Nanobody variants against a Flavobacteriales DUF6438 domain-containing protein

The nanobody covers a surface of loops and neighbouring helices on its target, a DUF6438 domain-containing protein from Flavobacteriales. Exposed hydrophobic side chains lie between a cysteine-bearing loop, an acidic patch and a helix carrying two lysines. All structures and binding outcomes here come from prediction, and none has been measured.

Target sequence: MRLLLILTLAINLFACKQTEKTKVITEDKIDNPFVSMKRTPCYGKCPAYMVDIYDNGNVVFNGKSFVDYIGEHNGTISQEDINSIKEKINSINFFELDDKYDSNVTDFPSCIIDVNMDGKTKSILDRVGGPKELKELETLIHELVLNSSLTKVEK

Starting nanobody: QVQLQESGGGLVQAGGSLRLSCAASGRTDDIVLMGWFRQAPGKEREFVAAVQWIGGYTYNADSVKGRFTISRDNAKNTVSLQMNSLKPEDTAVYYCAAVLSTKRASDAKWYWGQGTQVTVSS

Co-folded model of the target and the binder:
Amino acid sequence: MRLLLILTLAINLFACKQTEKTKVITEDKIDNPFVSMKRTPCYGKCPAYMVDIYDNGNVVFNGKSFVDYIGEHNGTISQEDINSIKEKINSINFFELDDKYDSNVTDFPSCIIDVNMDGKTKSILDRVGGPKELKELETLIHELVLNSSLTKVEK
Amino acid sequence: QVQLQESGGGLVQAGGSLRLSCAASGRTDDIVLMGWFRQAPGKEREFVAAVQWIGGYTYNADSVKGRFTISRDNAKNTVSLQMNSLKPEDTAVYYCAAVLSTKRASDAKWYWGQGTQVTVSS
Repeated sequence: MRLLLILTLAINLFACKQTEKTKVITEDKIDNPFVSMKRTPCYGKCPAYMVDIYDNGNVVFNGKSFVDYIGEHNGTISQEDINSIKEKINSINFFELDDKYDSNVTDFPSCIIDVNMDGKTKSILDRVGGPKELKELETLIHELVLNSSLTKVEK
Repeated sequence: QVQLQESGGGLVQAGGSLRLSCAASGRTDDIVLMGWFRQAPGKEREFVAAVQWIGGYTYNADSVKGRFTISRDNAKNTVSLQMNSLKPEDTAVYYCAAVLSTKRASDAKWYWGQGTQVTVSS
């Protein structure tokens, strides 16, 4: 609901001026991400971050620990990479998996995957016991994003 | 459906090191997680360290952070736990543990080895 921009209240004083109205007219209605994935922190060497991937290949990444990119970054993956993710989602029957794979053991991180594809949405929490093919999807997304050219967003 | 065999336990002086090993057999192609738990006398079994088979991520309990390192040998379906800077409170039976891939979350369970004793003297 955020709007805009240049016409926002003078509160945008930190803005690099509103000289460029077009800068503020973002597609804040950017469609929901095609895929969102979150890896939570652990005690150990586990990457922690959040990432949104859009159908057009745009990537918004926010790194927390044990990744080369800390803080908010923007990037792009190819349409070929997007298609690879779609193929994996379909081949593993993602929408028919359970919503949560968990255990009562502490200190394990979670991988949370949201998919919005073909008019369907589903979120899976994978902490312990998730299917091998689900972990393969998680790894594919991780590799495609972290091997892309991520550029830090300055605030 | 998967059998786990620990080795490498024993008696060691405080400050010393020990390396535990666990080999898996049976349904090893389905393993998604392997690791170690321990149980001291009169206490509940507690998590120590684990490695995720897909992706290779490692996890450690806070109590062993910086002292224990888990590693995987894919060619042998084996995990090892390098235990350094051992303390008397590390004395316990150490159990290898594994989780297999399942389609239904309700079918998930931990598979356990028989345990190996680690004793750290002061």

Numbering is sequential along each chain, with no antibody scheme. In the starting design, which is the first lead, CDR1 and CDR2 lie against target K132 and K135, and CDR2 also reaches target C42, C46 and P47. CDR3 meets target D98, Y101 and K132, while binder L33, F47 and W110 gather around target F108.

After I54→N + S101→Y + A105→K, predicted affinity is much lower. No reliable pose emerges. In the lead, binder I54 rests on the target helix, S101 hydrogen-bonds to the backbone of target K132, and A105 sits against target D98 and Y101. Enlarging two small CDR3 residues may crowd the interface, but the three effects cannot be separated.

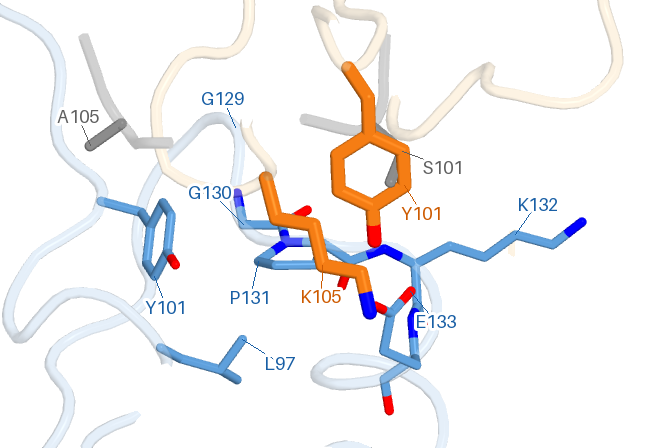
S101→Y and A105→K laid onto the lead's pose near target Y101 and K132, with old side chains gray, new ones orange and target residues blue. Each close-up shows one of several predicted models, with close polar atoms joined by dashes; the discussion ignores those that don't recur across predictions.

Variant A50→L shows a loss in predicted affinity. This CDR2 alanine only grazes target F108, whereas leucine presses against it, and binder V99 loses contact with target V128. The extra bulk may shift a patch that is already well filled.

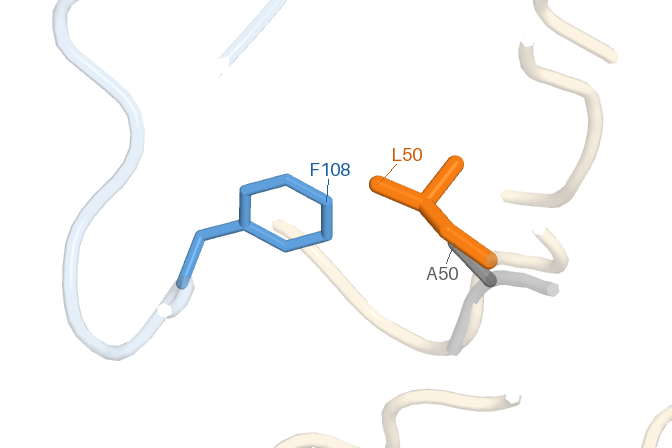
A50→L beside target F108.

The G55→H + Y57→I + K103→F variant's predicted affinity increases. In CDR2, H55 lies against target K135 and hydrogen-bonds to E138, where glycine offered almost nothing. Binder I57 contacts target C46 and P47 but gives up tyrosine's hydrogen bonds to R39 and H142. In CDR3, F103 keeps the backbone bond to target Y101 and adds packing against E96 and L97. The added contacts plausibly outweigh those lost, and all three mutations pass into the current lead.

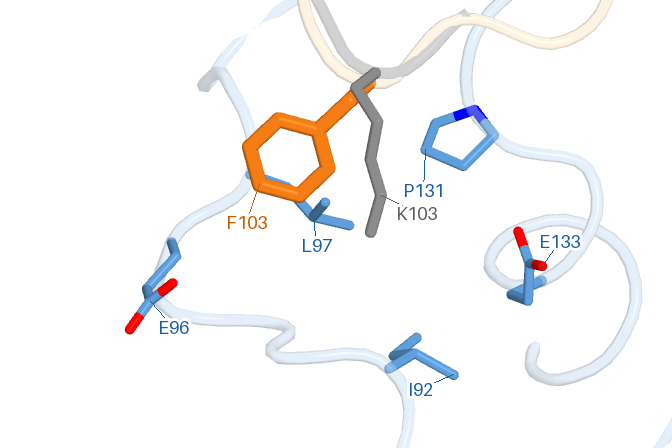
K103→F near target E96, L97 and P131.

Consider H55→D + F103→K + A105→S. Relative to the current lead, modelled affinity is lowered. The binder loses histidine's contacts with target K135 and E138, phenylalanine's with E96 and L97, and alanine's packing against D98 and Y101. Binder R104 also loses its bonds to target E96 and D98, suggesting that this stretch of CDR3 loosens.

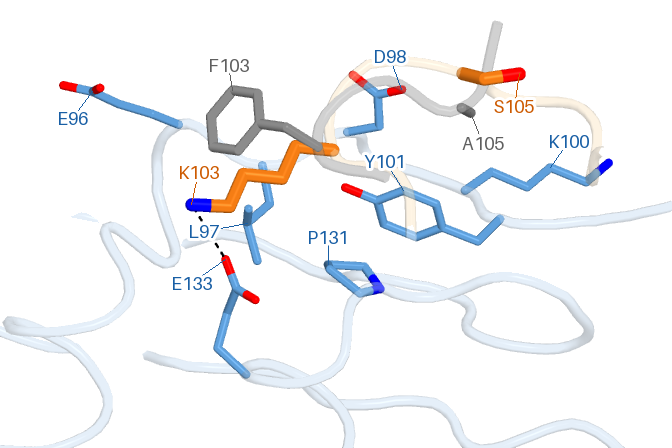
F103→K and A105→S near target E96, L97, D98 and Y101.

After I57→L + F103→L + S106→N, expected affinity is much lower. In the lead, binder I57 meets the cysteine loop, F103 covers target E96 and L97, and S106 only brushes target D98. The variant has no dependable pose, so contacts cannot explain the drop.

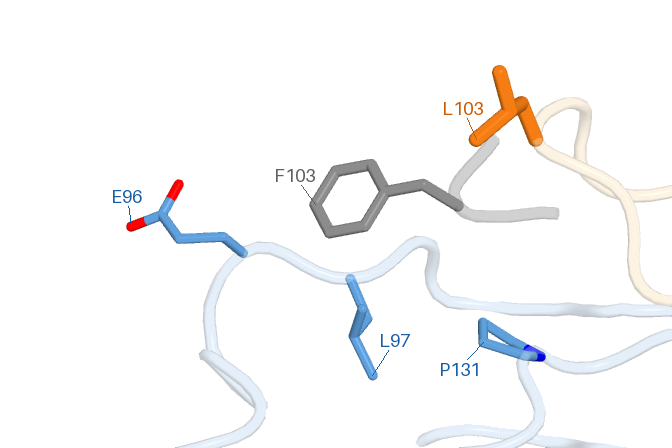
F103→L near target E96, L97 and P131.

Variant H55→D + T102→S + R104→K shows essentially no change in predicted affinity, and is not carried forward. Binder K104 keeps the salt bridge to target D98, and S102 gains a backbone hydrogen bond to target G129. Histidine's contacts with target K135 and E138 disappear, so they seem either dispensable or compensated.

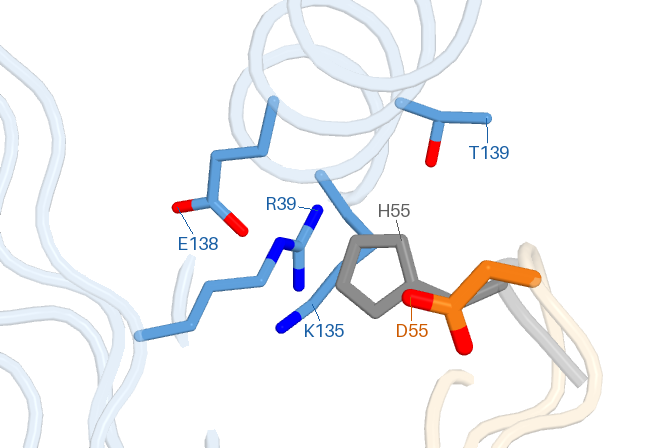
H55→D among target R39, K135, E138 and T139.

The L33→Y + R104→T + A105→L variant's computed affinity decreases sharply, and its placement is uncertain. Threonine cannot replace arginine's salt bridge to target D98, tyrosine adds bulk where CDR1 meets target F108, and leucine enlarges the alanine beside target Y101. Any of these could contribute.

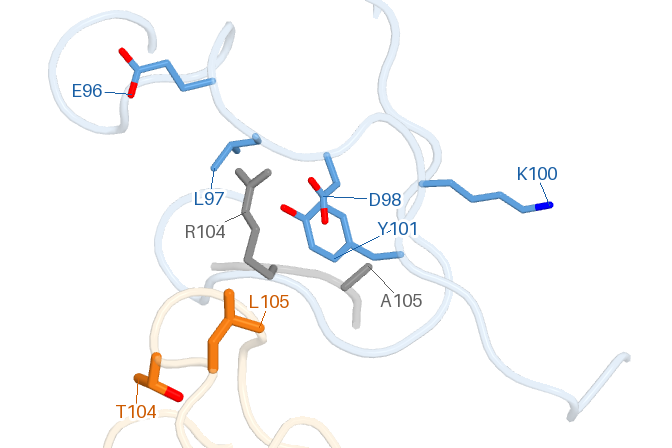
A105→L and R104→T laid onto the lead's pose near target E96, D98 and Y101.

Consider I57→Y. Predicted affinity is raised, and this return to the starting residue joins the current lead. Tyrosine keeps the contact with target P47 and trades C46 for R39, while binder Q52 gains contact with target K135. The ring probably spans the proline and arginine better than the shorter isoleucine can.

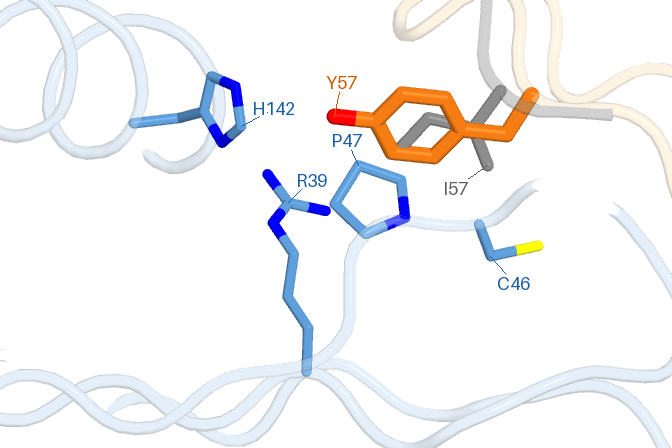
I57→Y among target R39, C46, P47 and H142.

After S101→A, predicted affinity is much lower. Alanine still touches target P131 but has no hydroxyl to bond with the backbone of K132. Binder V32 also loses target K132, and new contacts elsewhere do not compensate. The serine appears to anchor CDR3 at the start of the helix.

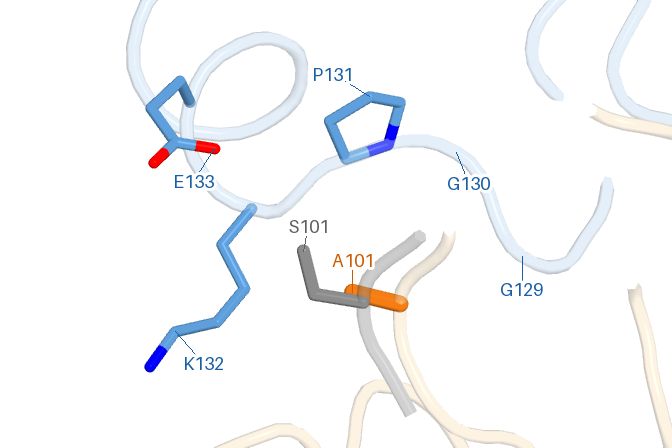
S101→A beside target P131 and K132.

Variant S101→A + R104→N shows a large loss in modelled affinity. No convincing pose is found. It removes the same hydroxyl along with the charge that pairs with target D98, so CDR3 presumably loses two polar attachments.

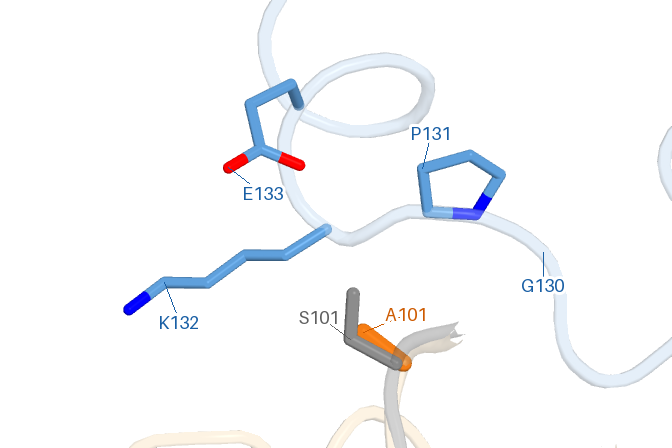
S101→A laid onto the lead's pose near target P131 and K132.

The I54→H + S101→D + A105→R variant's predicted affinity decreases greatly. The nanobody is modelled in a different pose, with H54 bonding to target E72, D101 to target K38 and R105 to target D52. These pairings replace the contacts around target K132, D98 and Y101, and likely reflect a poor fit at the original site.

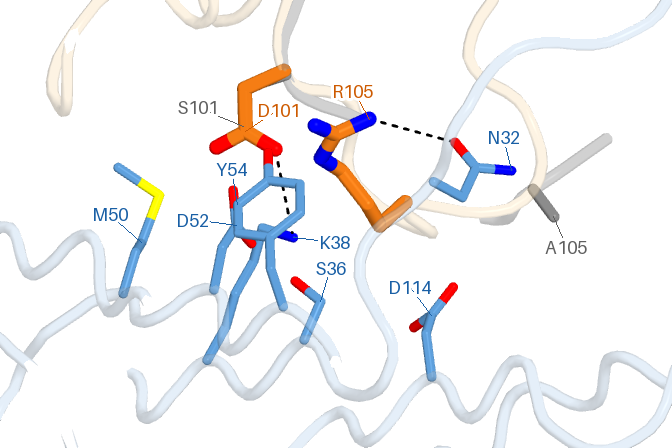
A105→R and S101→D near target K38, D52 and D114, with the old binder laid onto the new pose.

Consider H55→A + Y59→K. Expected affinity is lowered substantially. Binder A55 makes no lasting contact. In CDR2, Y59 spans target C42, C46, F108 and P109, whereas lysine keeps only F108 of these and forms a salt bridge with target D107. Since an earlier design tolerates losing H55, the missing aromatic ring is the likelier cause.

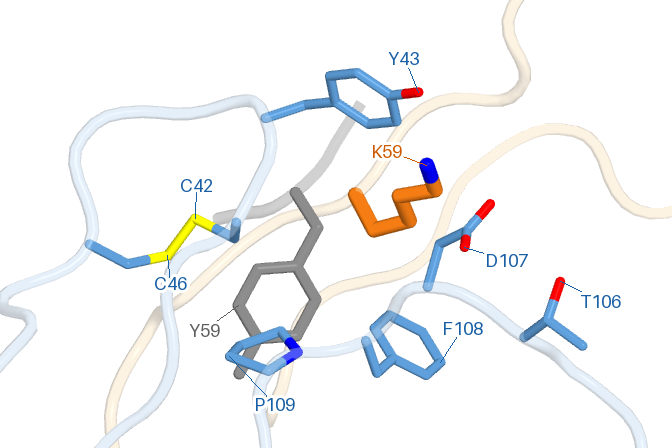
Y59→K among target C42, C46, D107, F108 and P109.

After F103→H, computed affinity is much lower. The backbone bond to target Y101 survives, but packing against E96 and L97 is lost, as is binder R104's hydrogen bond to target E96. The more polar ring may suit this spot poorly and unsettle its neighbour.

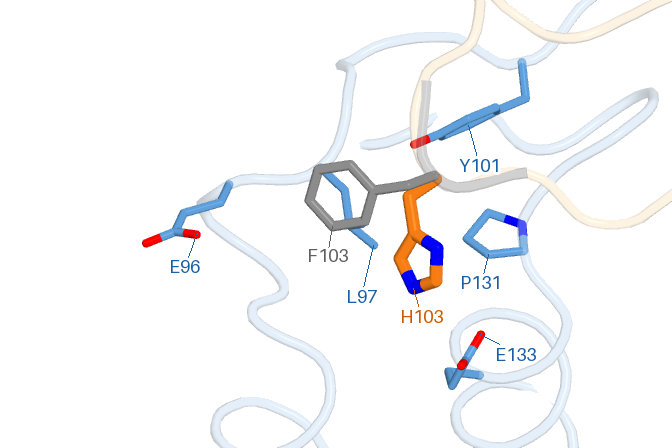
F103→H near target E96, L97 and Y101.

Variant L33→F + Y57→I + T58→L shows a large loss in predicted affinity. Binder F33 still meets target F108, and position 58 still only skims the cysteine loop. However, I57 gives up tyrosine's packing on target R39 and P47, and binder H55 loses target E138. This agrees with the preference for Y57, though the other mutations may add to the cost.

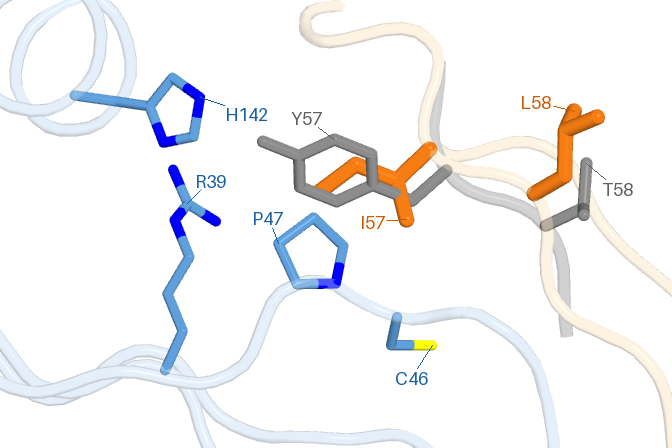
Y57→I and T58→L near target R39, C46 and P47.

The A105→V variant's modelled affinity decreases steeply, with no trustworthy pose. Alanine fits against target D98 and Y101 while its backbone bonds to D98. Adding just two methyl groups is enough to cause the drop, which suggests there is no room for a branched side chain.

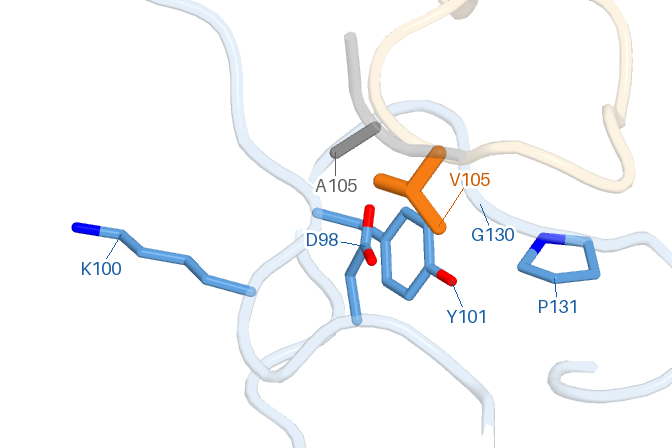
A105→V laid onto the lead's pose near target D98 and Y101.

Consider T58→S + A108→I. Relative to the current lead, predicted affinity is raised, and both mutations are kept. In CDR3, A108 has no stable contact, whereas isoleucine reaches target Y101, V128 and G129. Binder W110 also gains contact with target S103. Serine at 58 is as marginal as threonine, so the new hydrophobic packing is the likelier explanation, although it is not tested alone.

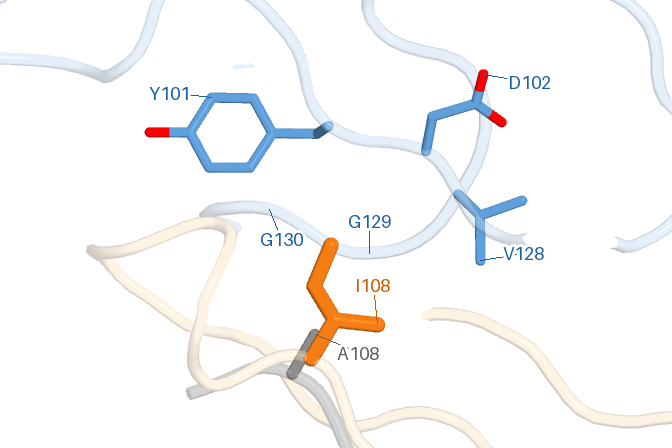
A108→I near target Y101, V128 and G129.

After F103→L, predicted affinity is about the same, and the current lead keeps F103. Leucine retains the backbone bond to target Y101 but loses the packing against E96 and L97, so that loss alone cannot readily explain the histidine result. Staying hydrophobic and preserving binder R104's bonds may matter more.

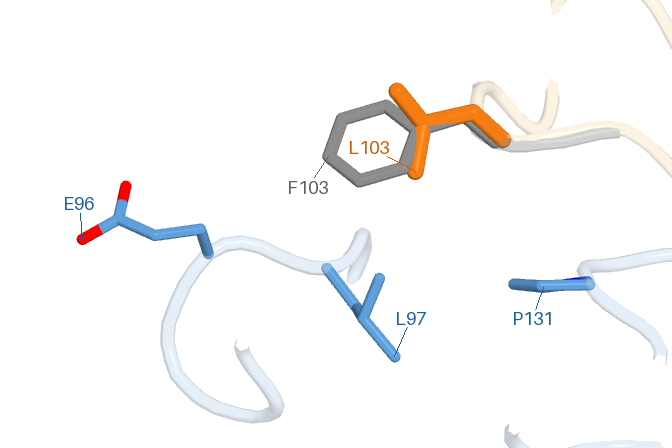
F103→L beside target E96, L97 and P131.

Variant T102→N + I108→G shows a large loss in computed affinity. Binder N102 lacks threonine's backbone bond to target G130, and glycine gives up the packing against target Y101, V128 and G129. This is consistent with a useful role for I108, though either mutation could be responsible.

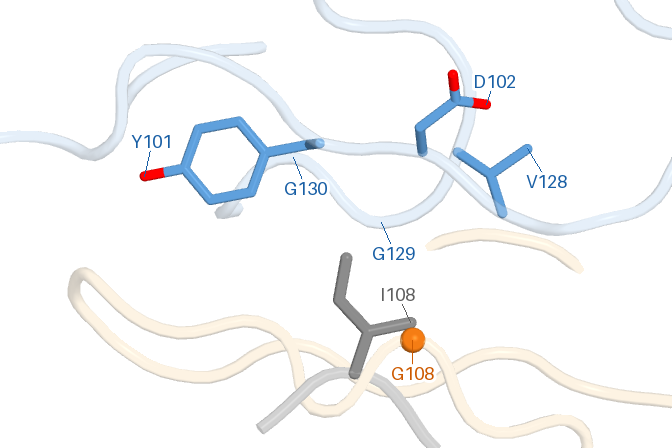
I108→G near target Y101, V128 and G129.

The best design of the series carries G55→H + T58→S + K103→F + A108→I, and its predicted affinity is far above that of the start, with a confidently modelled interface.

Final sequence: QVQLQESGGGLVQAGGSLRLSCAASGRTDDIVLMGWFRQAPGKEREFVAAVQWIHGYSYNADSVKGRFTISRDNAKNTVSLQMNSLKPEDTAVYYCAAVLSTFRASDIKWYWGQGTQVTVSS

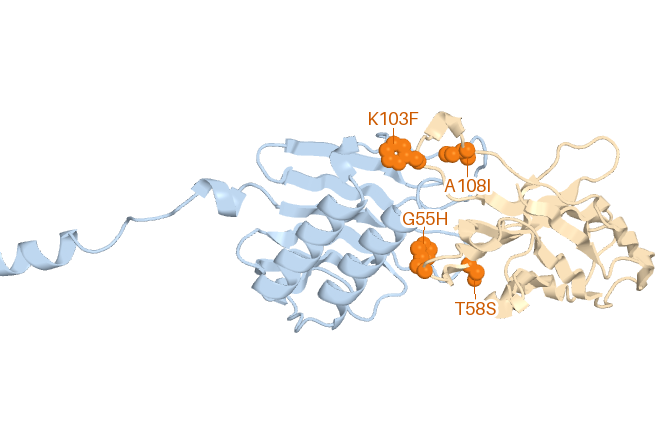
The whole final complex, with the target pale blue, the binder pale orange and side chains that differ from the start as orange spheres.

The predictions favor a closely fitted CDR3, with serine at 101 to bond to the backbone of target K132 and alanine at 105 against target D98 and Y101. They prefer phenylalanine or leucine at binder 103, tyrosine at 57 beside target P47, and a small residue at 50, where binder L33, F47 and W110 already surround target F108. On the weaker evidence of combined mutations, they also favor a positive charge at binder 104 for target D98, tyrosine at 59 across the cysteine loop, and isoleucine at 108 against target Y101 and V128. Binder positions 55 and 58 seem to allow some variation. The changes to avoid are added bulk at 50 or 105, loss of the hydroxyl at 101, histidine at 103, and replacement of either CDR2 tyrosine.